Student: What is the starting design, and how does it sit?

Tutor: It is a nanobody against an SCP-2 family sterol carrier protein from Marinomonas. All structures and changes in binding here are computed, not measured.

Student: Target sequence: MSEAKAVFESMLARFDADEADDMEAVFQFDLDDDSNYHLSINEGKCAMAEGEHDDPTVTLSMDLDTLKDVMSGELDGMAAFMQGKIRADGDIMLATKLTQIFPQ

Starting nanobody, numbered sequentially rather than by an antibody scheme: QVQLAESGGGLVQPGGSLRLSCSASGGTLEGWVMGWYRQAPGKQRELVASILELKETYTNYADSVKGRFTISRDNVEKRVYLEMNNLKPEDTAVYYCNARKGRVEYWGQGTQVTVSS

The predicted pose of the binder on its target:
């Protein structure tokens, strides 16, 4: 199992359906140093898949360490974005909610 | 395509102040993260400050400049400013304006700031 897969599986296990109520979104994660994954949210449910989604709502580019630091709370997600450690294509406001939807 | 041009650099004594300006042309800055980076001789380019205006304004500063530097922007005139106060010799560098949205990034040509007696 890749280290990235384990991180996304942990995120999926912590998915907060109440925070994602009425949300229809696809988070594409393009990792610089591991496999890519996407998380699809619909009707309070989240599904994980490896690879590239055809029509993501937001694409987030970062290295795996940045993802781990943000999801652990060691690095504030907005700060990472403002520092250029996370690049966002698409719905940037949705990206700012990532740690609310997938709390640690 | 966005083009960036910096101005306002120069020679200043320690404790002095400068205001850098970055003008943007060729597009809108809505949704862009605008920033200032600097590079001293023999050192890597480092983030100084960045600003993003969405529903709210977000700013970020390097620890070494917090409380001394202020970033701001004027979306009507498409300008970004860096007000630099209480300047120190270690602030000597070429300062670069940066604009970033998603995977697209633009850099200015840089303006020299020298802090020396």
């Amino acid at each position: 199992m890749s280290e990235a897969k384990a991180v996304f599986e942990s995120m999926l296990a912590r998915f907060d359906a109440d925070e994602a109520d009425d949300m229809e979104a696809v988070f594409q994660f393009d990792l610089d140093d591991d496999s890519n994954y996407h998380l699809s949210i619909n009707e309070g449910k989240c599904a994980m898949a490896e690879g590239e989604h055809d029509d993501p709502t937001v694409t987030l580019s970062m290295d795996l360490d940045t993802l781990k630091d943000v999801m652990s709370g060691e690095l504030d997600g907005m700060a990472a974005f403002m520092q250029g450690k996370i690049r966002a294509d698409g719905d940037i406001m949705l990206a700012t909610k990532l740690t609310q939807i997938f709390p640690q | 395509q966005v083009q960036l041009a910096e101005s306002g650099g120069g020679l200043v004594q320690p404790g002095g102040s400068l205001r850098l300006s970055c003008s943007a042309s060729g597009g809108t800055l809505e949704g862009w993260v605008m920033g200032w980076y600097r590079q001293a001789p023999g050192k890597q380019r480092e983030l100084v400050a960045s600003i993003l205006e969405l529903k709210e304004t977000y700013t970020n500063y390097a620890d070494s400049v917090k409380g001394r530097f202020t970033i701001s922007r004027d979306n009507v005139e498409k300008r970004v400013y860096l007000e630099m106060n209480n300047l120190k010799p270690e602030d000597t560098a070429v300062y670069y304006c940066n604009a970033r949205k998603g995977r697209v990034e633009y850099w200015g040509q840089g303006t020299q700031v020298t802090v020396s007696s």

Tutor: The binder's Val33, Leu47, Leu52, Leu54, Tyr58 and Asn60 cover a largely hydrophobic helical patch: target Met78, Phe81, Met82, Gln83 and Met93. Binder Ser50 and Arg100 hydrogen-bond to the backbone there. CDR3 reaches the target's strands, where binder Gly102 pairs backbones with target Ala88 and binder Arg103 forms a salt bridge with target Asp30.

Student: What does L52I, in CDR2, do?

Tutor: The modelled interaction gets stronger, making this the running best. Isoleucine lies against target Phe81 and Met82 just as leucine does, so its different branching may simply fit better. In this design, binder Leu54 also reaches target Ile92, and binder Arg103 hydrogen-bonds to target Ser61.

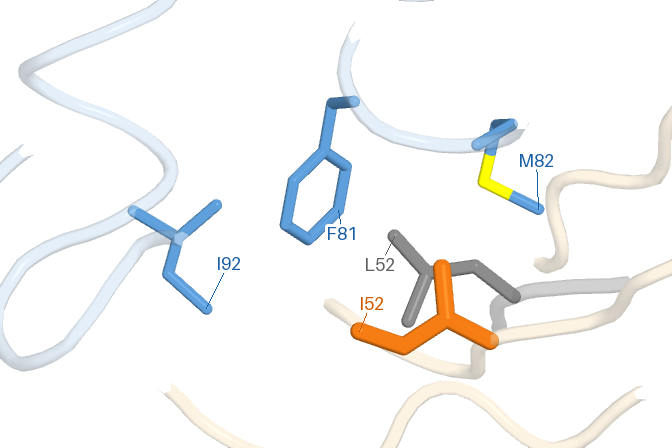
L52I beside target Phe81, Met82 and Ile92, with the old side chain gray, the new one orange and target residues blue. The close-ups each come from a single predicted structure, whose polar contacts are dashed; the text follows the consensus of the predictions, so the two can differ.

Student: And L54A with G102N?

Tutor: The modelled interaction gets much weaker, and both are dropped. No reliable pose emerges, so the new contacts are unknown. Alanine may be too short to cover target Ile92 and Met93, or asparagine may disturb the backbone pairing with target Ala88.

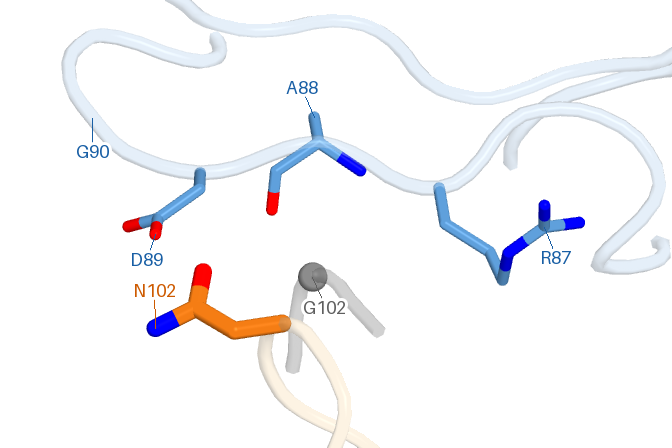
G102N near target Arg87, Ala88 and Asp89.

Student: How about R100M and K101I, in CDR3?

Tutor: They weaken the modelled interaction and are not kept. Binder Met100 rests on target Gly84 and Arg87, lacking arginine's hydrogen bonds to the backbone of target Phe81 and Met82. Binder Ile101 leans on target Asp89, which lysine only grazes, and binder Arg103 loses its bond to target Ser61. Greasy contacts probably repay the lost polar ones poorly.

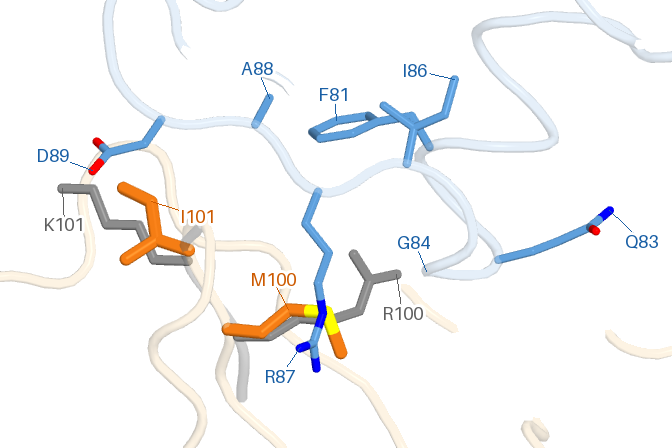
R100M and K101I with target Phe81, Gly84, Arg87 and Asp89.

Student: What comes of G102R with R103F?

Tutor: A weaker modelled interaction, so the running best stands. Binder Arg102 forms salt bridges with target Asp30 and Asp89 and a hydrogen bond to Ser61, but the backbone pairing with Ala88 goes. Binder Phe103 only skims target Ser61 and Arg87. The new salt bridges apparently fail to cover those losses.

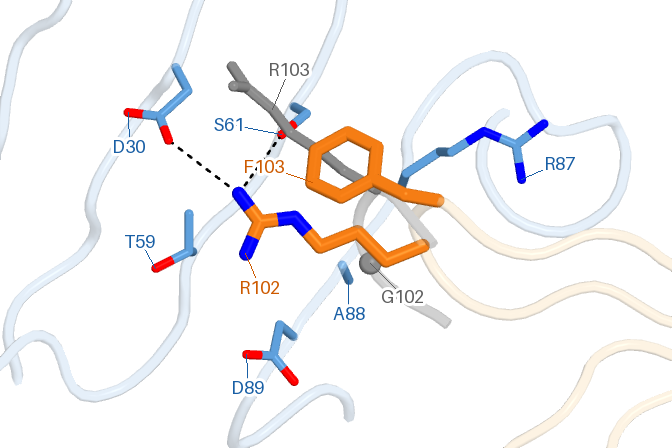
G102R and R103F among target Asp30, Ser61, Ala88 and Asp89.

Student: And G102A alone?

Tutor: The modelled interaction weakens, and glycine stays. Alanine touches target Asp89, but the backbone bond to target Ala88 is lost. In this setting, even a methyl group seems to shift the loop out of register.

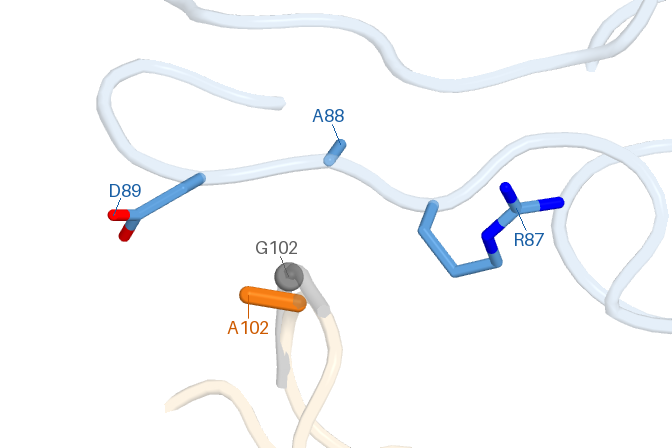
G102A beside target Arg87, Ala88 and Asp89.

Student: What does R100P do?

Tutor: It makes the modelled interaction far weaker and is discarded. Proline sits against target Arg87 but cannot donate hydrogen bonds to target Phe81 and Met82. Binder Lys101 and Glu105 gain salt bridges with target Asp89 and Arg87, while binder Gly102 replaces Arg103 in bonding to target Ser61. This suggests that the rigid ring reshapes the loop at a cost.

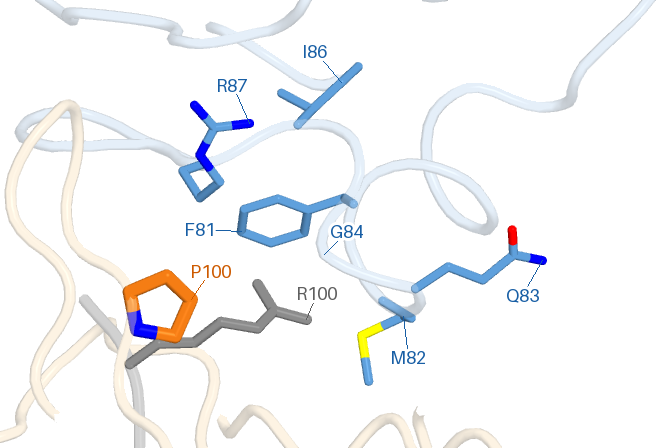
R100P near target Phe81, Met82 and Arg87.

Student: What about R103G?

Tutor: The modelled interaction gets weaker, so arginine remains. It both touches and hydrogen-bonds to target Ser61, whereas glycine makes no lasting contact and may also loosen the loop.

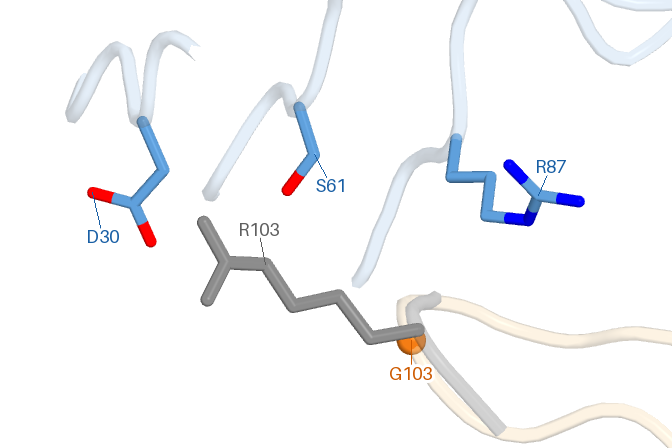
R103G with target Asp30, Ser61 and Arg87.

Student: Suppose a step combines I52V, Y58H, T59A and G102K?

Tutor: The modelled interaction weakens sharply, and none is kept. Without a trustworthy pose, the cause is uncertain. Valine offers less surface to target Phe81 and Met82, histidine is more polar than the tyrosine covering target Met78 and Met82, and lysine may upset the pairing with target Ala88. Binder Thr59 only brushes target Met82 to begin with.

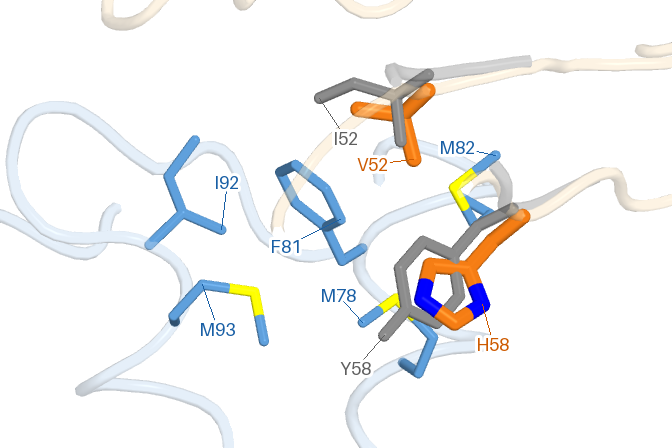
Y58H and I52V, laid onto the earlier design's pose, near target Met78, Phe81 and Met82.

Student: And I52L with R103F?

Tutor: The modelled interaction is essentially unchanged, and the running best stays. Leucine still covers target Phe81 and Met82, while phenylalanine spreads over target Thr59, Ser61, Arg87 and Asp89. Binder Glu105 gains a salt bridge with target Arg87, though binder Arg100 also approaches that like charge. Binder Leu54 leaves target Ile92, and the Ala88 pairing disappears. Gains and losses seem to cancel, so binder position 103 need not always be charged.

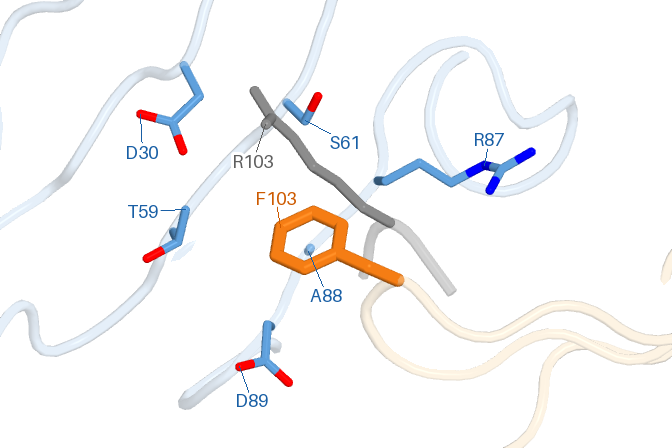
R103F against target Thr59, Ser61, Arg87 and Asp89.

Student: How do L54W and R103N fare?

Tutor: The modelled interaction comes out weaker, and both are set aside. Tryptophan covers the same target Ile92 and Met93 as leucine. The short asparagine hardly reaches target Ser61 and Arg87, and binder Gly102 loses its bond to target Ala88. The cost may lie in CDR3, though tryptophan's bulk could contribute.

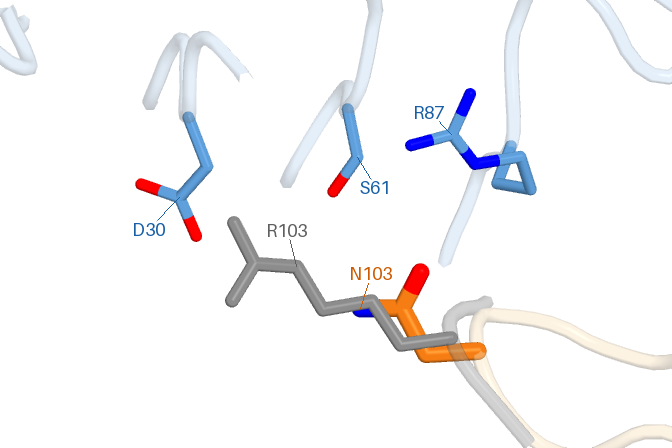
R103N near target Asp30, Ser61 and Arg87.

Student: What happens with S50N, in CDR2?

Tutor: It weakens the modelled interaction, so serine stays. Both residues hydrogen-bond to the backbone of target Met82, but binder Leu47 now loses contact with target Gln83. The larger asparagine perhaps nudges the framework away.

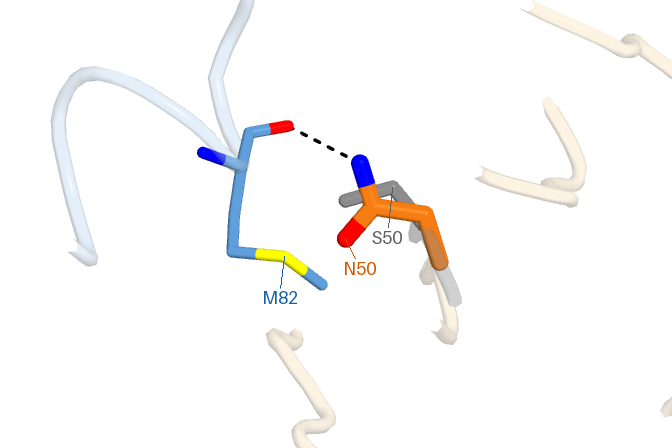
S50N beside target Met82.

Student: And L54V with K101E?

Tutor: The modelled interaction becomes much weaker, and neither carries forward. Valine keeps target Met93 but falls short of Ile92. Glutamate makes no stable contact where lysine grazes target Ala88 and Asp89. Reduced hydrophobic cover and repulsion from that aspartate are both plausible causes.

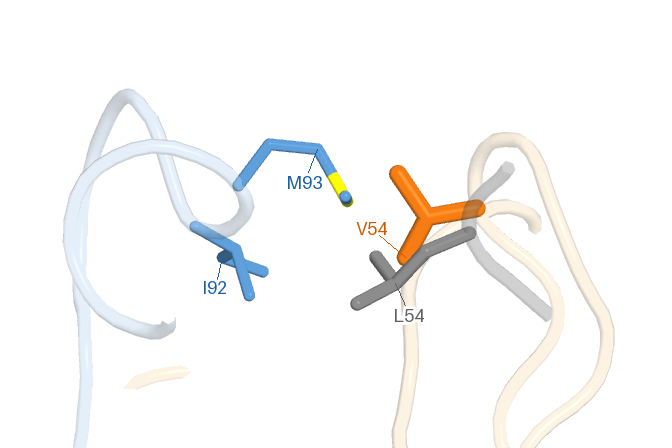
L54V with target Ile92 and Met93.

Student: What about K55E with R103K?

Tutor: The modelled interaction gets stronger, and this becomes the running best. In CDR2, Glu55 settles against target Met93, which lysine scarcely touches. Binder Lys103 gives up arginine's bond to target Ser61 for a salt bridge with target Asp30. Either substitution could be responsible.

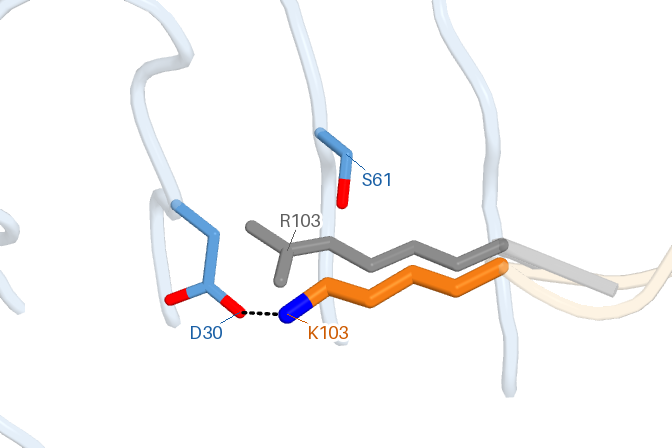
R103K near target Asp30 and Ser61.

Student: How does a step with I52L, E55F, G102E and E105Q go?

Tutor: It leaves the modelled interaction far weaker and is rejected. Binder Leu52 and Phe55 keep their predecessors' partners, and binder position 105 stays clear of the target. Binder Glu102, however, puts a negative charge against target Asp89 and loses the Ala88 pairing, while binder Lys103 parts from target Asp30. Repulsion is a likely cause, though it is not isolated.

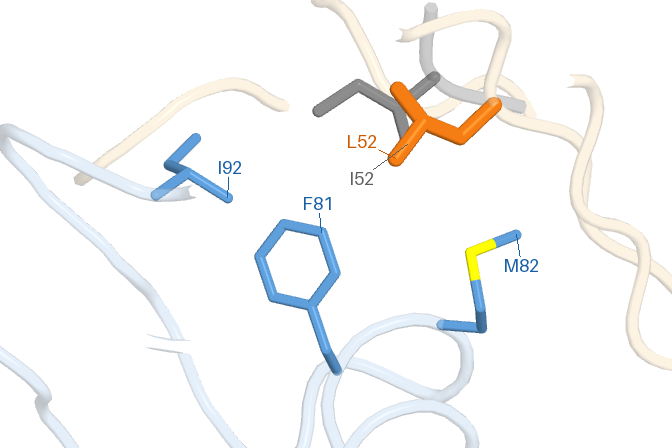
I52L beside target Phe81, Met82 and Ile92.

Student: And E30D, W32Y, M34V and G102A together?

Tutor: The modelled interaction strengthens, and all are carried forward. The CDR1 positions make no lasting target contact before or after. Binder Ala102 now keeps the backbone pairing with target Ala88, nestles against Thr59 and Asp89, and bonds through its backbone to Ser61. Binder Lys101 and Lys103 gain salt bridges with target Asp89 and Glu52, while binder Arg100 loses its bond to target Phe81.

Student: Why does G102A behave differently here?

Tutor: The contacts don't say. The CDR1 substitutions, or the inherited K55E and R103K, may let the loop accommodate alanine, so no single substitution earns the credit.

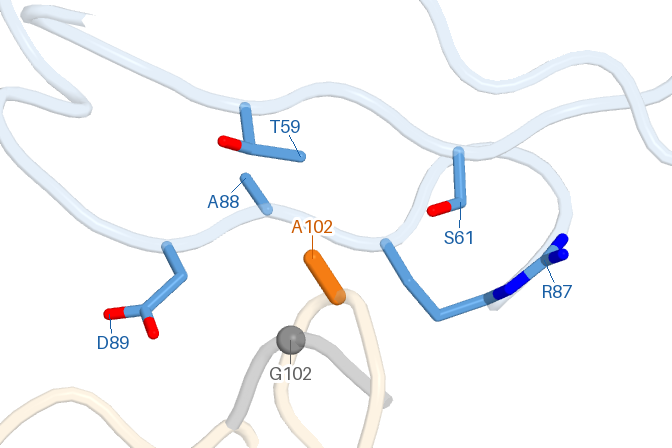
G102A among target Thr59, Ser61, Ala88 and Asp89.

Student: What does A102S do?

Tutor: The modelled interaction gets weaker, so alanine stays. Serine keeps alanine's contacts and adds a side-chain hydrogen bond to target Ser61. The contacts don't explain the loss, though taking a hydroxyl out of water may cost more than that bond returns.

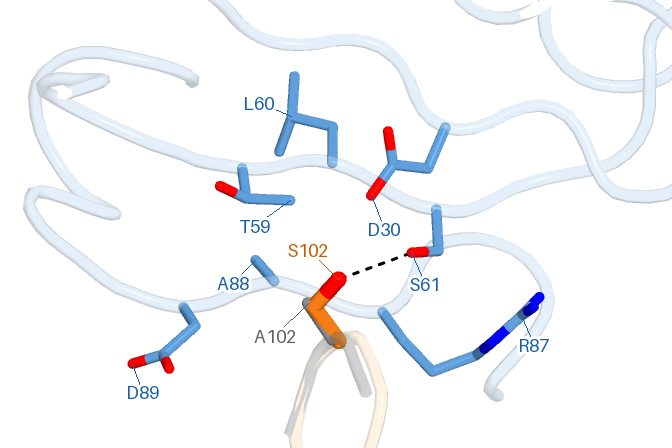
A102S with target Thr59, Ser61, Ala88 and Asp89.

Student: Which design is best overall?

Tutor: The one carrying E30D, W32Y, M34V, L52I, K55E, G102A and R103K. Its modelled interaction is much stronger than the starting design's, and its interface is predicted with confidence.

Final sequence: QVQLAESGGGLVQPGGSLRLSCSASGGTLDGYVVGWYRQAPGKQRELVASIIELEETYTNYADSVKGRFTISRDNVEKRVYLEMNNLKPEDTAVYYCNARKAKVEYWGQGTQVTVSS

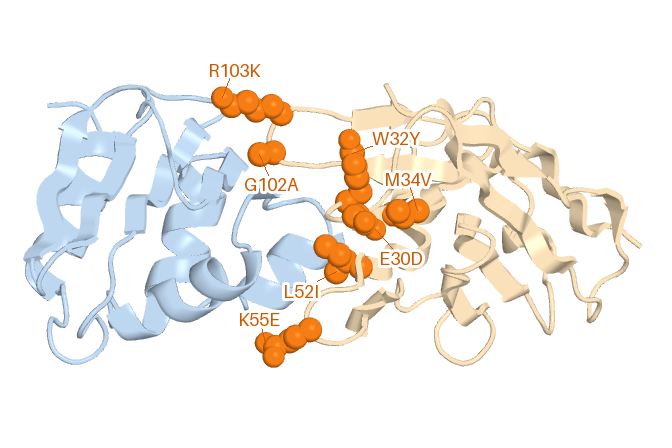
The final complex, with the target pale blue, the binder pale orange and side chains that differ from the start as orange spheres.

Student: So what does this target want from a binder?

Tutor: On its helical patch, the predictions favor well-fitted hydrophobic side chains: binder Ile52 on target Phe81 and Met82, Leu54 on target Ile92 and Met93, and Tyr58 on target Met78 and Met82. Binder Val33, Leu47, Glu55 and Asn60 complete that face, with a small Ser50 bonding to the target backbone.

Along the strands, they favor a small binder residue at 102 that preserves the pairing with target Ala88: glycine or, in the right setting, alanine. Around it they favor positive side chains, with binder Lys101 meeting target Asp89, Lys103 meeting target Asp30 and Glu52, and Arg100 resting on target Gly84 and Arg87.

They disfavor proline at binder position 100, glycine at 103, asparagine at 50 and serine at 102. On evidence from combined substitutions only, they also disfavor shortening Leu54, putting large residues at 102, and placing acidic ones near target Asp89.